# Side-chain swaps in a minibinder against a ricin B lectin domain

The target is a ricin B lectin domain-containing protein from Streptosporangiaceae.

Target sequence: MGLPQGRFSIYRGTEPHSQSRMDFVYGAQGAVGHPTHLVDTKWLCWGAVNSTQARFHVVDGREEDGGWSCRMKIEDGPYNGYWLDSSDGYLCAVGSTSQRWKFLGGGDQCEWWQDERPVVISDTKPSGAGNGYQLRAQYRATPQTYTISRIDG

Starting binder: SSEAEDMEHVVKFIEELADKVLEPEAKEKIKEFAREFKRKVKEKGEATIDILLDFLESAEKYLEPRAEENQYANLALNFVRMFIEYWRKKQ

Computed backbone of the complex, before any changes:
Amino acid sequence: MGLPQGRFSIYRGTEPHSQSRMDFVYGAQGAVGHPTHLVDTKWLCWGAVNSTQARFHVVDGREEDGGWSCRMKIEDGPYNGYWLDSSDGYLCAVGSTSQRWKFLGGGDQCEWWQDERPVVISDTKPSGAGNGYQLRAQYRATPQTYTISRIDG
Amino acid sequence: SSEAEDMEHVVKFIEELADKVLEPEAKEKIKEFAREFKRKVKEKGEATIDILLDFLESAEKYLEPRAEENQYANLALNFVRMFIEYWRKKQ
Repeated sequence: MGLPQGRFSIYRGTEPHSQSRMDFVYGAQGAVGHPTHLVDTKWLCWGAVNSTQARFHVVDGREEDGGWSCRMKIEDGPYNGYWLDSSDGYLCAVGSTSQRWKFLGGGDQCEWWQDERPVVISDTKPSGAGNGYQLRAQYRATPQTYTISRIDG
Repeated sequence: SSEAEDMEHVVKFIEELADKVLEPEAKEKIKEFAREFKRKVKEKGEATIDILLDFLESAEKYLEPRAEENQYANLALNFVRMFIEYWRKKQ
């Protein structure tokens, strides 16, 4: 229906809580055997207890066929000014992209769609990644619900 | 930095990760292991690889069964196992 105004978070499902929220994946900075500190990586996850929230706003938004499409710019936090993109389906923050994202639904709840097909954003453990799960956008026959939660208008 | 400082950084890193991602019960267990590490370091006068591995192996043993059903326990376990591999090679 209408394009989200202002900053927003993305949650899986219909009931927002910290562990359903799209957040940044933690990594380590420094040597493998003795890192210097914990950092937010460019990769995304469904949140942990105190993980860092990814916050977005719409850029170049269009209303389309019962939904909307846009580029998503990251606002605030460690990747402020970066954009939501993907690499082999894995969601990530990048410095520059033309990637557009499509959502179907008329309110705060929507389905994620790309190339006229439903997409599900799942916890996926990348091959060779030793540090855990990342969000991956994958085509599925059955869509799932996501909640767009606005932050202070 | 010295090897002893590097080992203390490993424990601090695991504590910080636990604070960020683990549920309260698991977080407190990791902190308990970290307190034991600190106690042994104080008693010995410095961090040693054996003392660090005691901490890491305790954490591994605790996290391993939980990692199958909890992605954040899995994340912590992956870091712990990488550190175990690294520091065993340095013995």

All structures and binding effects here are model predictions, and experiments might show otherwise.

## D6Y/Y72R

The predicted interaction of the D6Y/Y72R variant loses much strength against the starting binder, which remains the parent sequence. Binder D6, in helix 1, rests against target H34. Binder Y72, in helix 4, hydrogen-bonds to the backbone of target W46, G47 and A48. Flexible arginine may replace that ring poorly, but the variant has no reliable pose to confirm this.

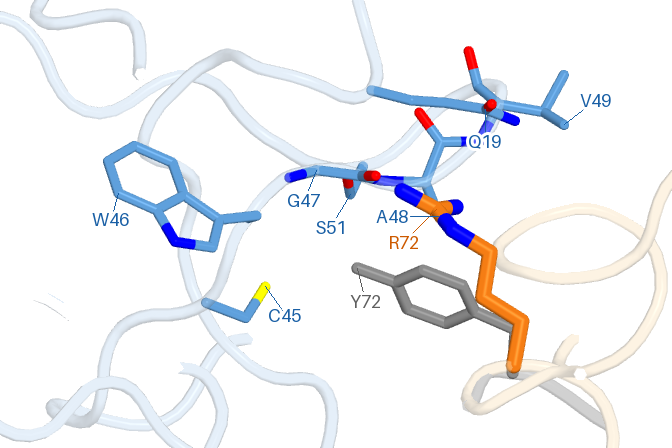
Y72R overlaid on the parent pose near target W46, G47 and A48, with the old side chain gray, the new one orange and target residues blue. Dashes in these pictures mark polar contacts in a single prediction; only those that persist from model to model count as bonds in the text.

## D6G/Y86I

The interface after D6G/Y86I is plausibly far less stable, and no dependable binding mode is predicted. In the parent sequence both positions touch target H34, and Y86, in helix 4, also covers target G33. Glycine removes a side chain and isoleucine shortens one, so this target loop may be left uncovered.

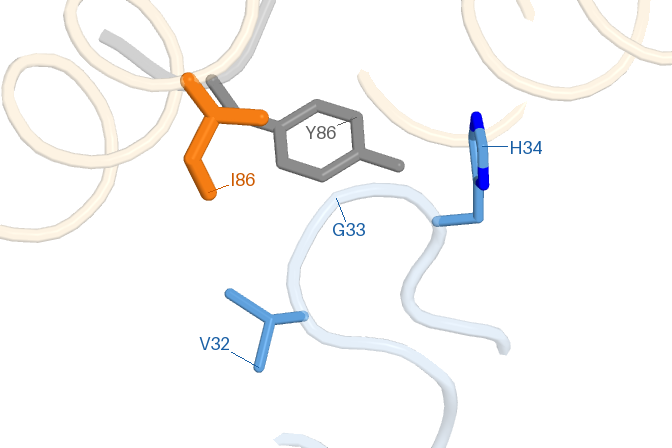
Y86I beside target V32, G33 and H34.

## K20N/F79T

There is reason to expect that K20N/F79T makes binding much weaker. Binder K20 lies against target Y26 and L38 and makes a backbone hydrogen bond with target N50, while binder F79 covers target G27 and A28. The variant cannot be placed with confidence; its smaller, polar side chains probably supply too little nonpolar surface.

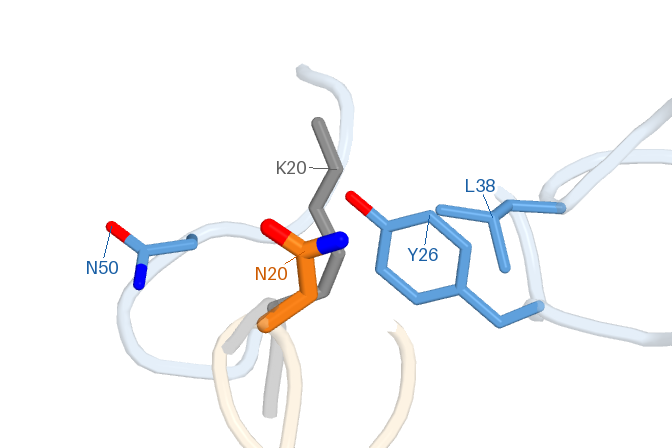
K20N beside target Y26, L38 and N50.

## V21M/F79W

In the V21M/F79W variant, the binder's predicted hold on the target is stronger. Binder M21 keeps valine's contact with target Y26 but not A48, and binder W79 keeps target A28 while trading G27 for N50.

The whole binder shifts. Its E16 gains a hydrogen bond to the backbone of target L38, and its Q71 meets target T52 and bonds to the Q53 backbone. Binder D19 loses its bond to target N50, and binder K20 leaves target Y26 and L38. The larger side chains may fill the interface better, though neither can be credited alone. Both swaps enter the parent sequence.

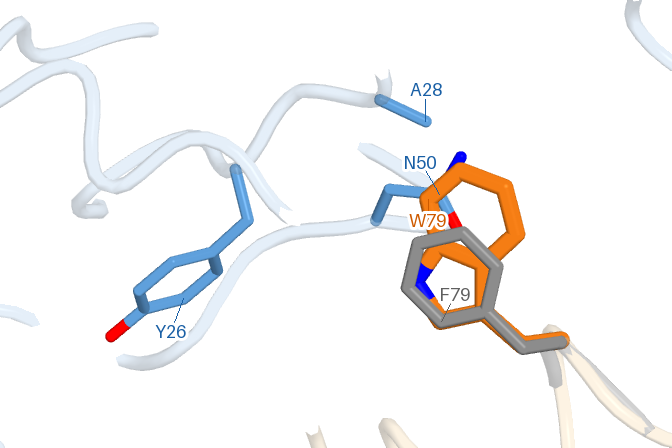
F79W near target Y26, A28 and N50, with the old binder overlaid on the new pose.

## Q71A/F83H

In silico, Q71A/F83H should sharply lower affinity, and no convincing pose emerges. Alanine cannot supply the side-chain hydrogen bonding of binder Q71, which meets the target Q53 backbone. Binder F83 sits on target G33 and P35, a surface that probably suits a nonpolar ring better than histidine.

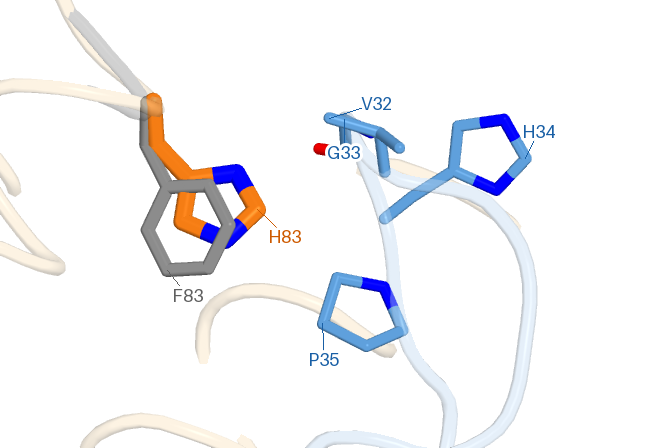
F83H overlaid on the parent pose near target G33 and P35.

## Y72H/W79S

The modelled interaction of the Y72H/W79S variant is far weaker than that of the parent sequence. In the shifted parent pose, binder Y72 touches target T52 and hydrogen-bonds to target D76 and the G77 backbone, while binder W79 spans target A28 and N50. The new contacts are uncertain, but histidine has less reach and serine probably leaves a gap.

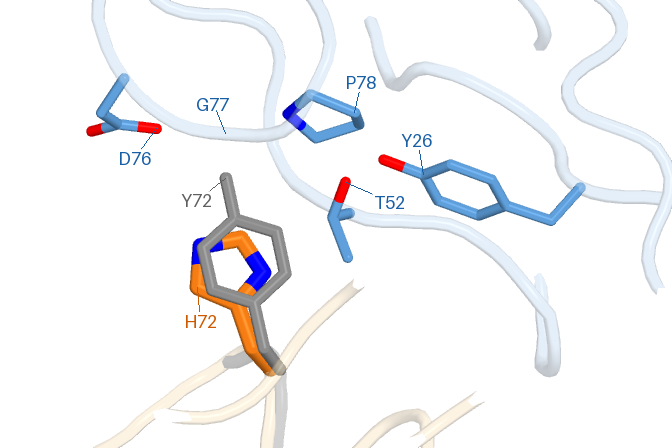
Y72H overlaid on the parent pose near target T52, D76 and G77.

## D6N/F13Y

After D6N/F13Y, the computed interface is plausibly much less stable, with no trustworthy pose. In the parent sequence, D6 hydrogen-bonds to target H34, and F13 nestles among target A28, P35, H37 and L38. An added hydroxyl may crowd this patch or lack a partner there, although the lost charge at binder position 6 could also matter.

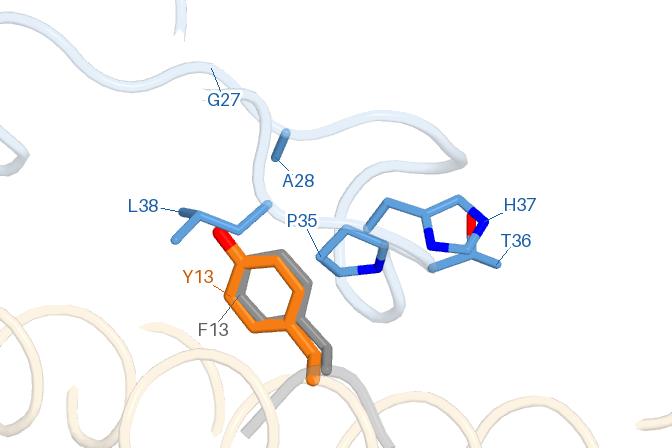
F13Y among target A28, P35, H37 and L38.

## D6S/N78W

D6S/N78W can be expected to make binding far weaker. Binder S6 retains aspartate's hydrogen bond and packing with target H34. Binder N78 bonds to the backbone of target V49; tryptophan loses that bond, still touches V49 and reaches target N50, which binder W79 no longer contacts. Extra bulk seems a poor substitute for a polar partner to the backbone.

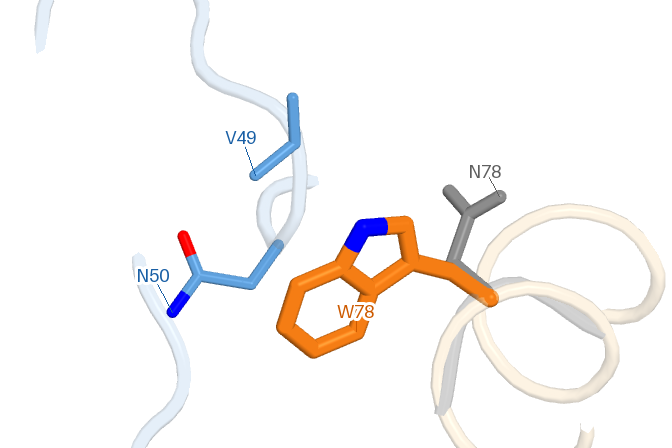
N78W beside target V49 and N50.

## D6Y/Q71R

With D6Y/Q71R, the binder's modelled hold on the target is stronger. Binder Y6 rests on target H34 without aspartate's hydrogen bond. Binder position 71 leaves target T52 and Q53: the arginine forms a salt bridge with target D123, bonds to the W46 backbone and lies against W46 and Y133. These gains may outweigh the like charge of nearby target R12.

The pose shifts again, restoring the starting contacts of binder D19 and K20. Binder H9 leaves target T36, and binder Y72 returns from target T52 and G77 to W46, G47 and A48. Both swaps join the parent sequence, their separate effects unknown. Since Y6 is tolerated here, Y72R is the likelier cause of the D6Y/Y72R loss, though the backgrounds differ.

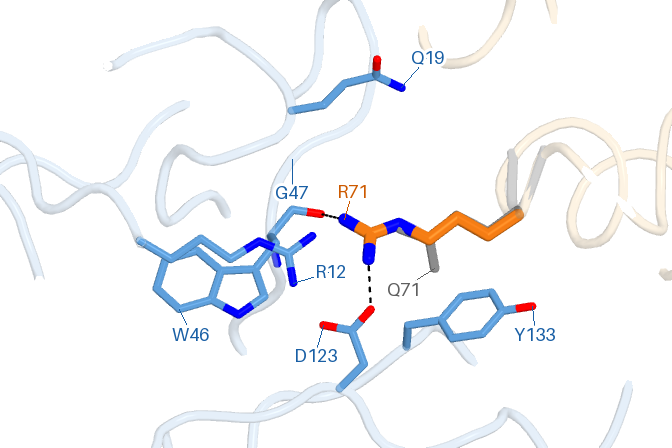
Q71R near target R12, W46, D123 and Y133, with the old binder overlaid on the new pose.

## E16N/Y72D

In silico, E16N/Y72D should lower affinity greatly. Binder E16 lies along target H37 and L38 and bonds to the L38 backbone, whereas the shorter asparagine only grazes L38. Binder D72 keeps target A48 and finds a hydrogen bond to target Q19, but gives up G47 and the W46 backbone. Both replacements appear too short to sustain the bonds to the target's main chain.

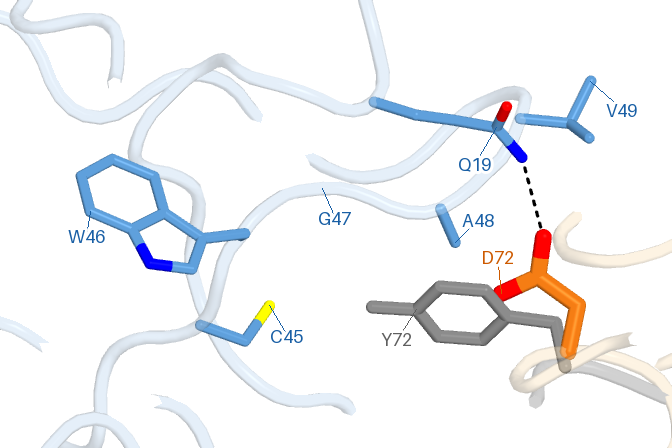
Y72D near target Q19, W46, G47 and A48.

## F13I/F83V

The interaction predicted for F13I/F83V loses a great deal of strength, and the variant's placement is unresolved. The binder's F13 and F83 rings both meet target P35, from helices 1 and 4 respectively. The replacements are still hydrophobic but are smaller and beta-branched, suggesting that size or flatness matters at one or both positions.

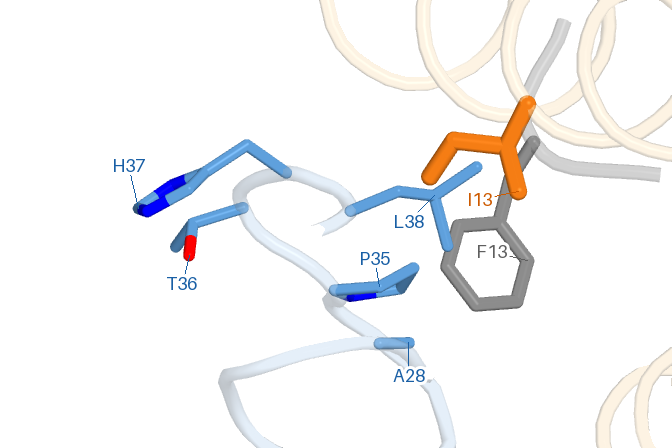
F13I among target A28, P35, H37 and L38.

## K20I/L22M

The modelled interface after K20I/L22M is plausibly far less stable. Binder I20 keeps target Y26 and the N50 bond, trades target L38 for S51, and adds a backbone bond with V49. Binder loop residue 22 only brushes target V49 either way. Elsewhere, binder R71 and M82 lose packing against target W46 and A129 respectively. The lost packing may outweigh the added hydrogen bond.

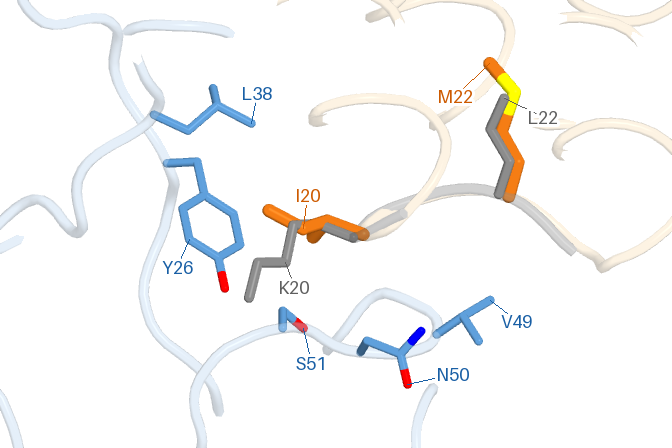
K20I/L22M near target Y26, L38, V49, N50 and S51.

## D19S/M21V

There is reason to expect much weaker binding from D19S/M21V. Binder S19 preserves the backbone hydrogen bond to target N50, and binder V21 touches target Y26 and A48, as methionine does. These local contacts do not explain the loss. Subtle repositioning may contribute, since binder E16, L75 and W79 lose target H37, G132 and G130 respectively.

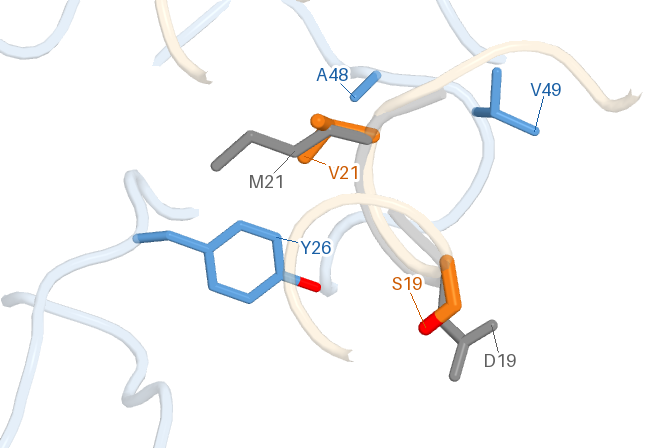
D19S/M21V with target Y26, A48 and V49.

## R71Y/M82N

In the R71Y/M82N variant, the binder's computed hold is far weaker and its pose uncertain. Tyrosine cannot reproduce the salt bridge from binder R71 to target D123. Binder M82 lies against target V32 and A129, nonpolar partners that probably suit asparagine poorly. Either swap could be responsible.

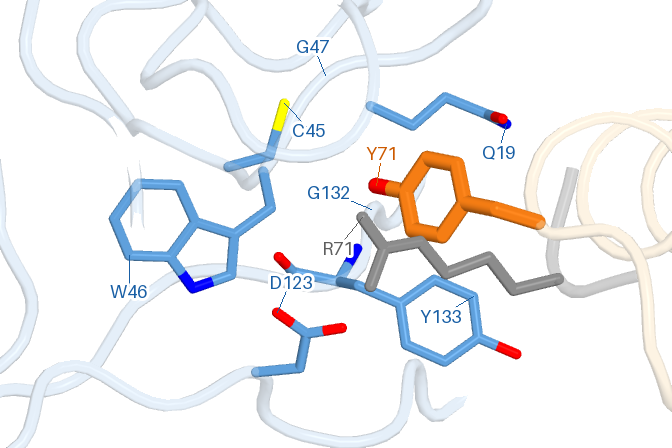
R71Y overlaid on the parent pose near target W46, D123 and Y133.

## L22W/W87L

In silico, L22W/W87L should reduce affinity severely, and no reliable complex results. Binder W87 rests on target H34 and hydrogen-bonds to the G33 backbone, which a leucine side chain cannot do. Binder L22 scarcely reaches target V49, and a bulky tryptophan there might disturb the binder's loop.

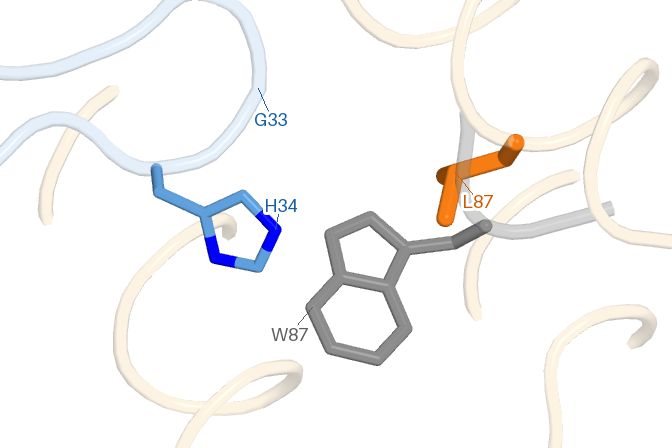
W87L beside target G33 and H34.

## The final design: D6Y/V21M/Q71R/F79W

The best design combines V21M/F79W with D6Y/Q71R. It is predicted to bind far better than the starting binder, through a confidently modelled interface.

Final binder: SSEAEYMEHVVKFIEELADKMLEPEAKEKIKEFAREFKRKVKEKGEATIDILLDFLESAEKYLEPRAEENRYANLALNWVRMFIEYWRKKQ

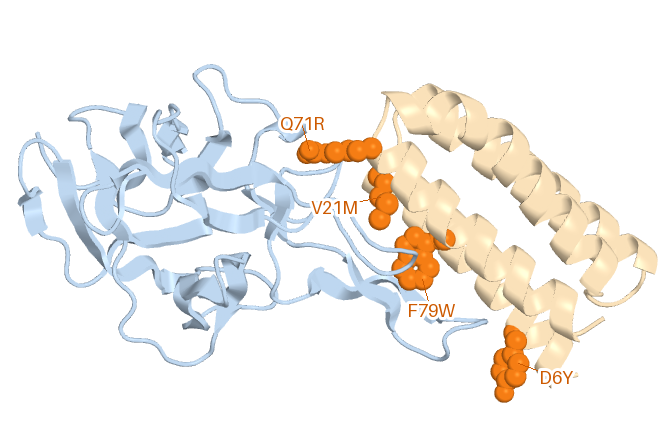
The final complex, with the target pale blue, the binder pale orange and side chains that differ from the start as orange spheres.

## What this target wants from a binder

The predictions favor large side chains on helices 1 and 4 that cover the target's glycine- and alanine-rich surface. Because swaps come in pairs, preferences at single positions are inferences.

Aromatic binder residues F13, F83, Y86 and W87, joined by Y6, cover the target stretch from G33 to L38. Binder W79 lies on target A28 and G130, while the long chains of binder K20 and M21 meet target Y26. Nonpolar binder L75 and M82 reach the target loop from P126 to Y133.

The favored polar contacts largely engage the target's backbone: binder E16 with target L38, K20 with N50, Y72 with W46, and W87 with G33. Arginine at binder position 71 adds a charge partner for target D123.

The predictions disfavor variants that shrink the aromatic residues, make the nonpolar contacts polar, or exchange a bond to the target's backbone for bulk, as with N78W. A new hydrogen bond is no assurance of improvement when packing is lost elsewhere.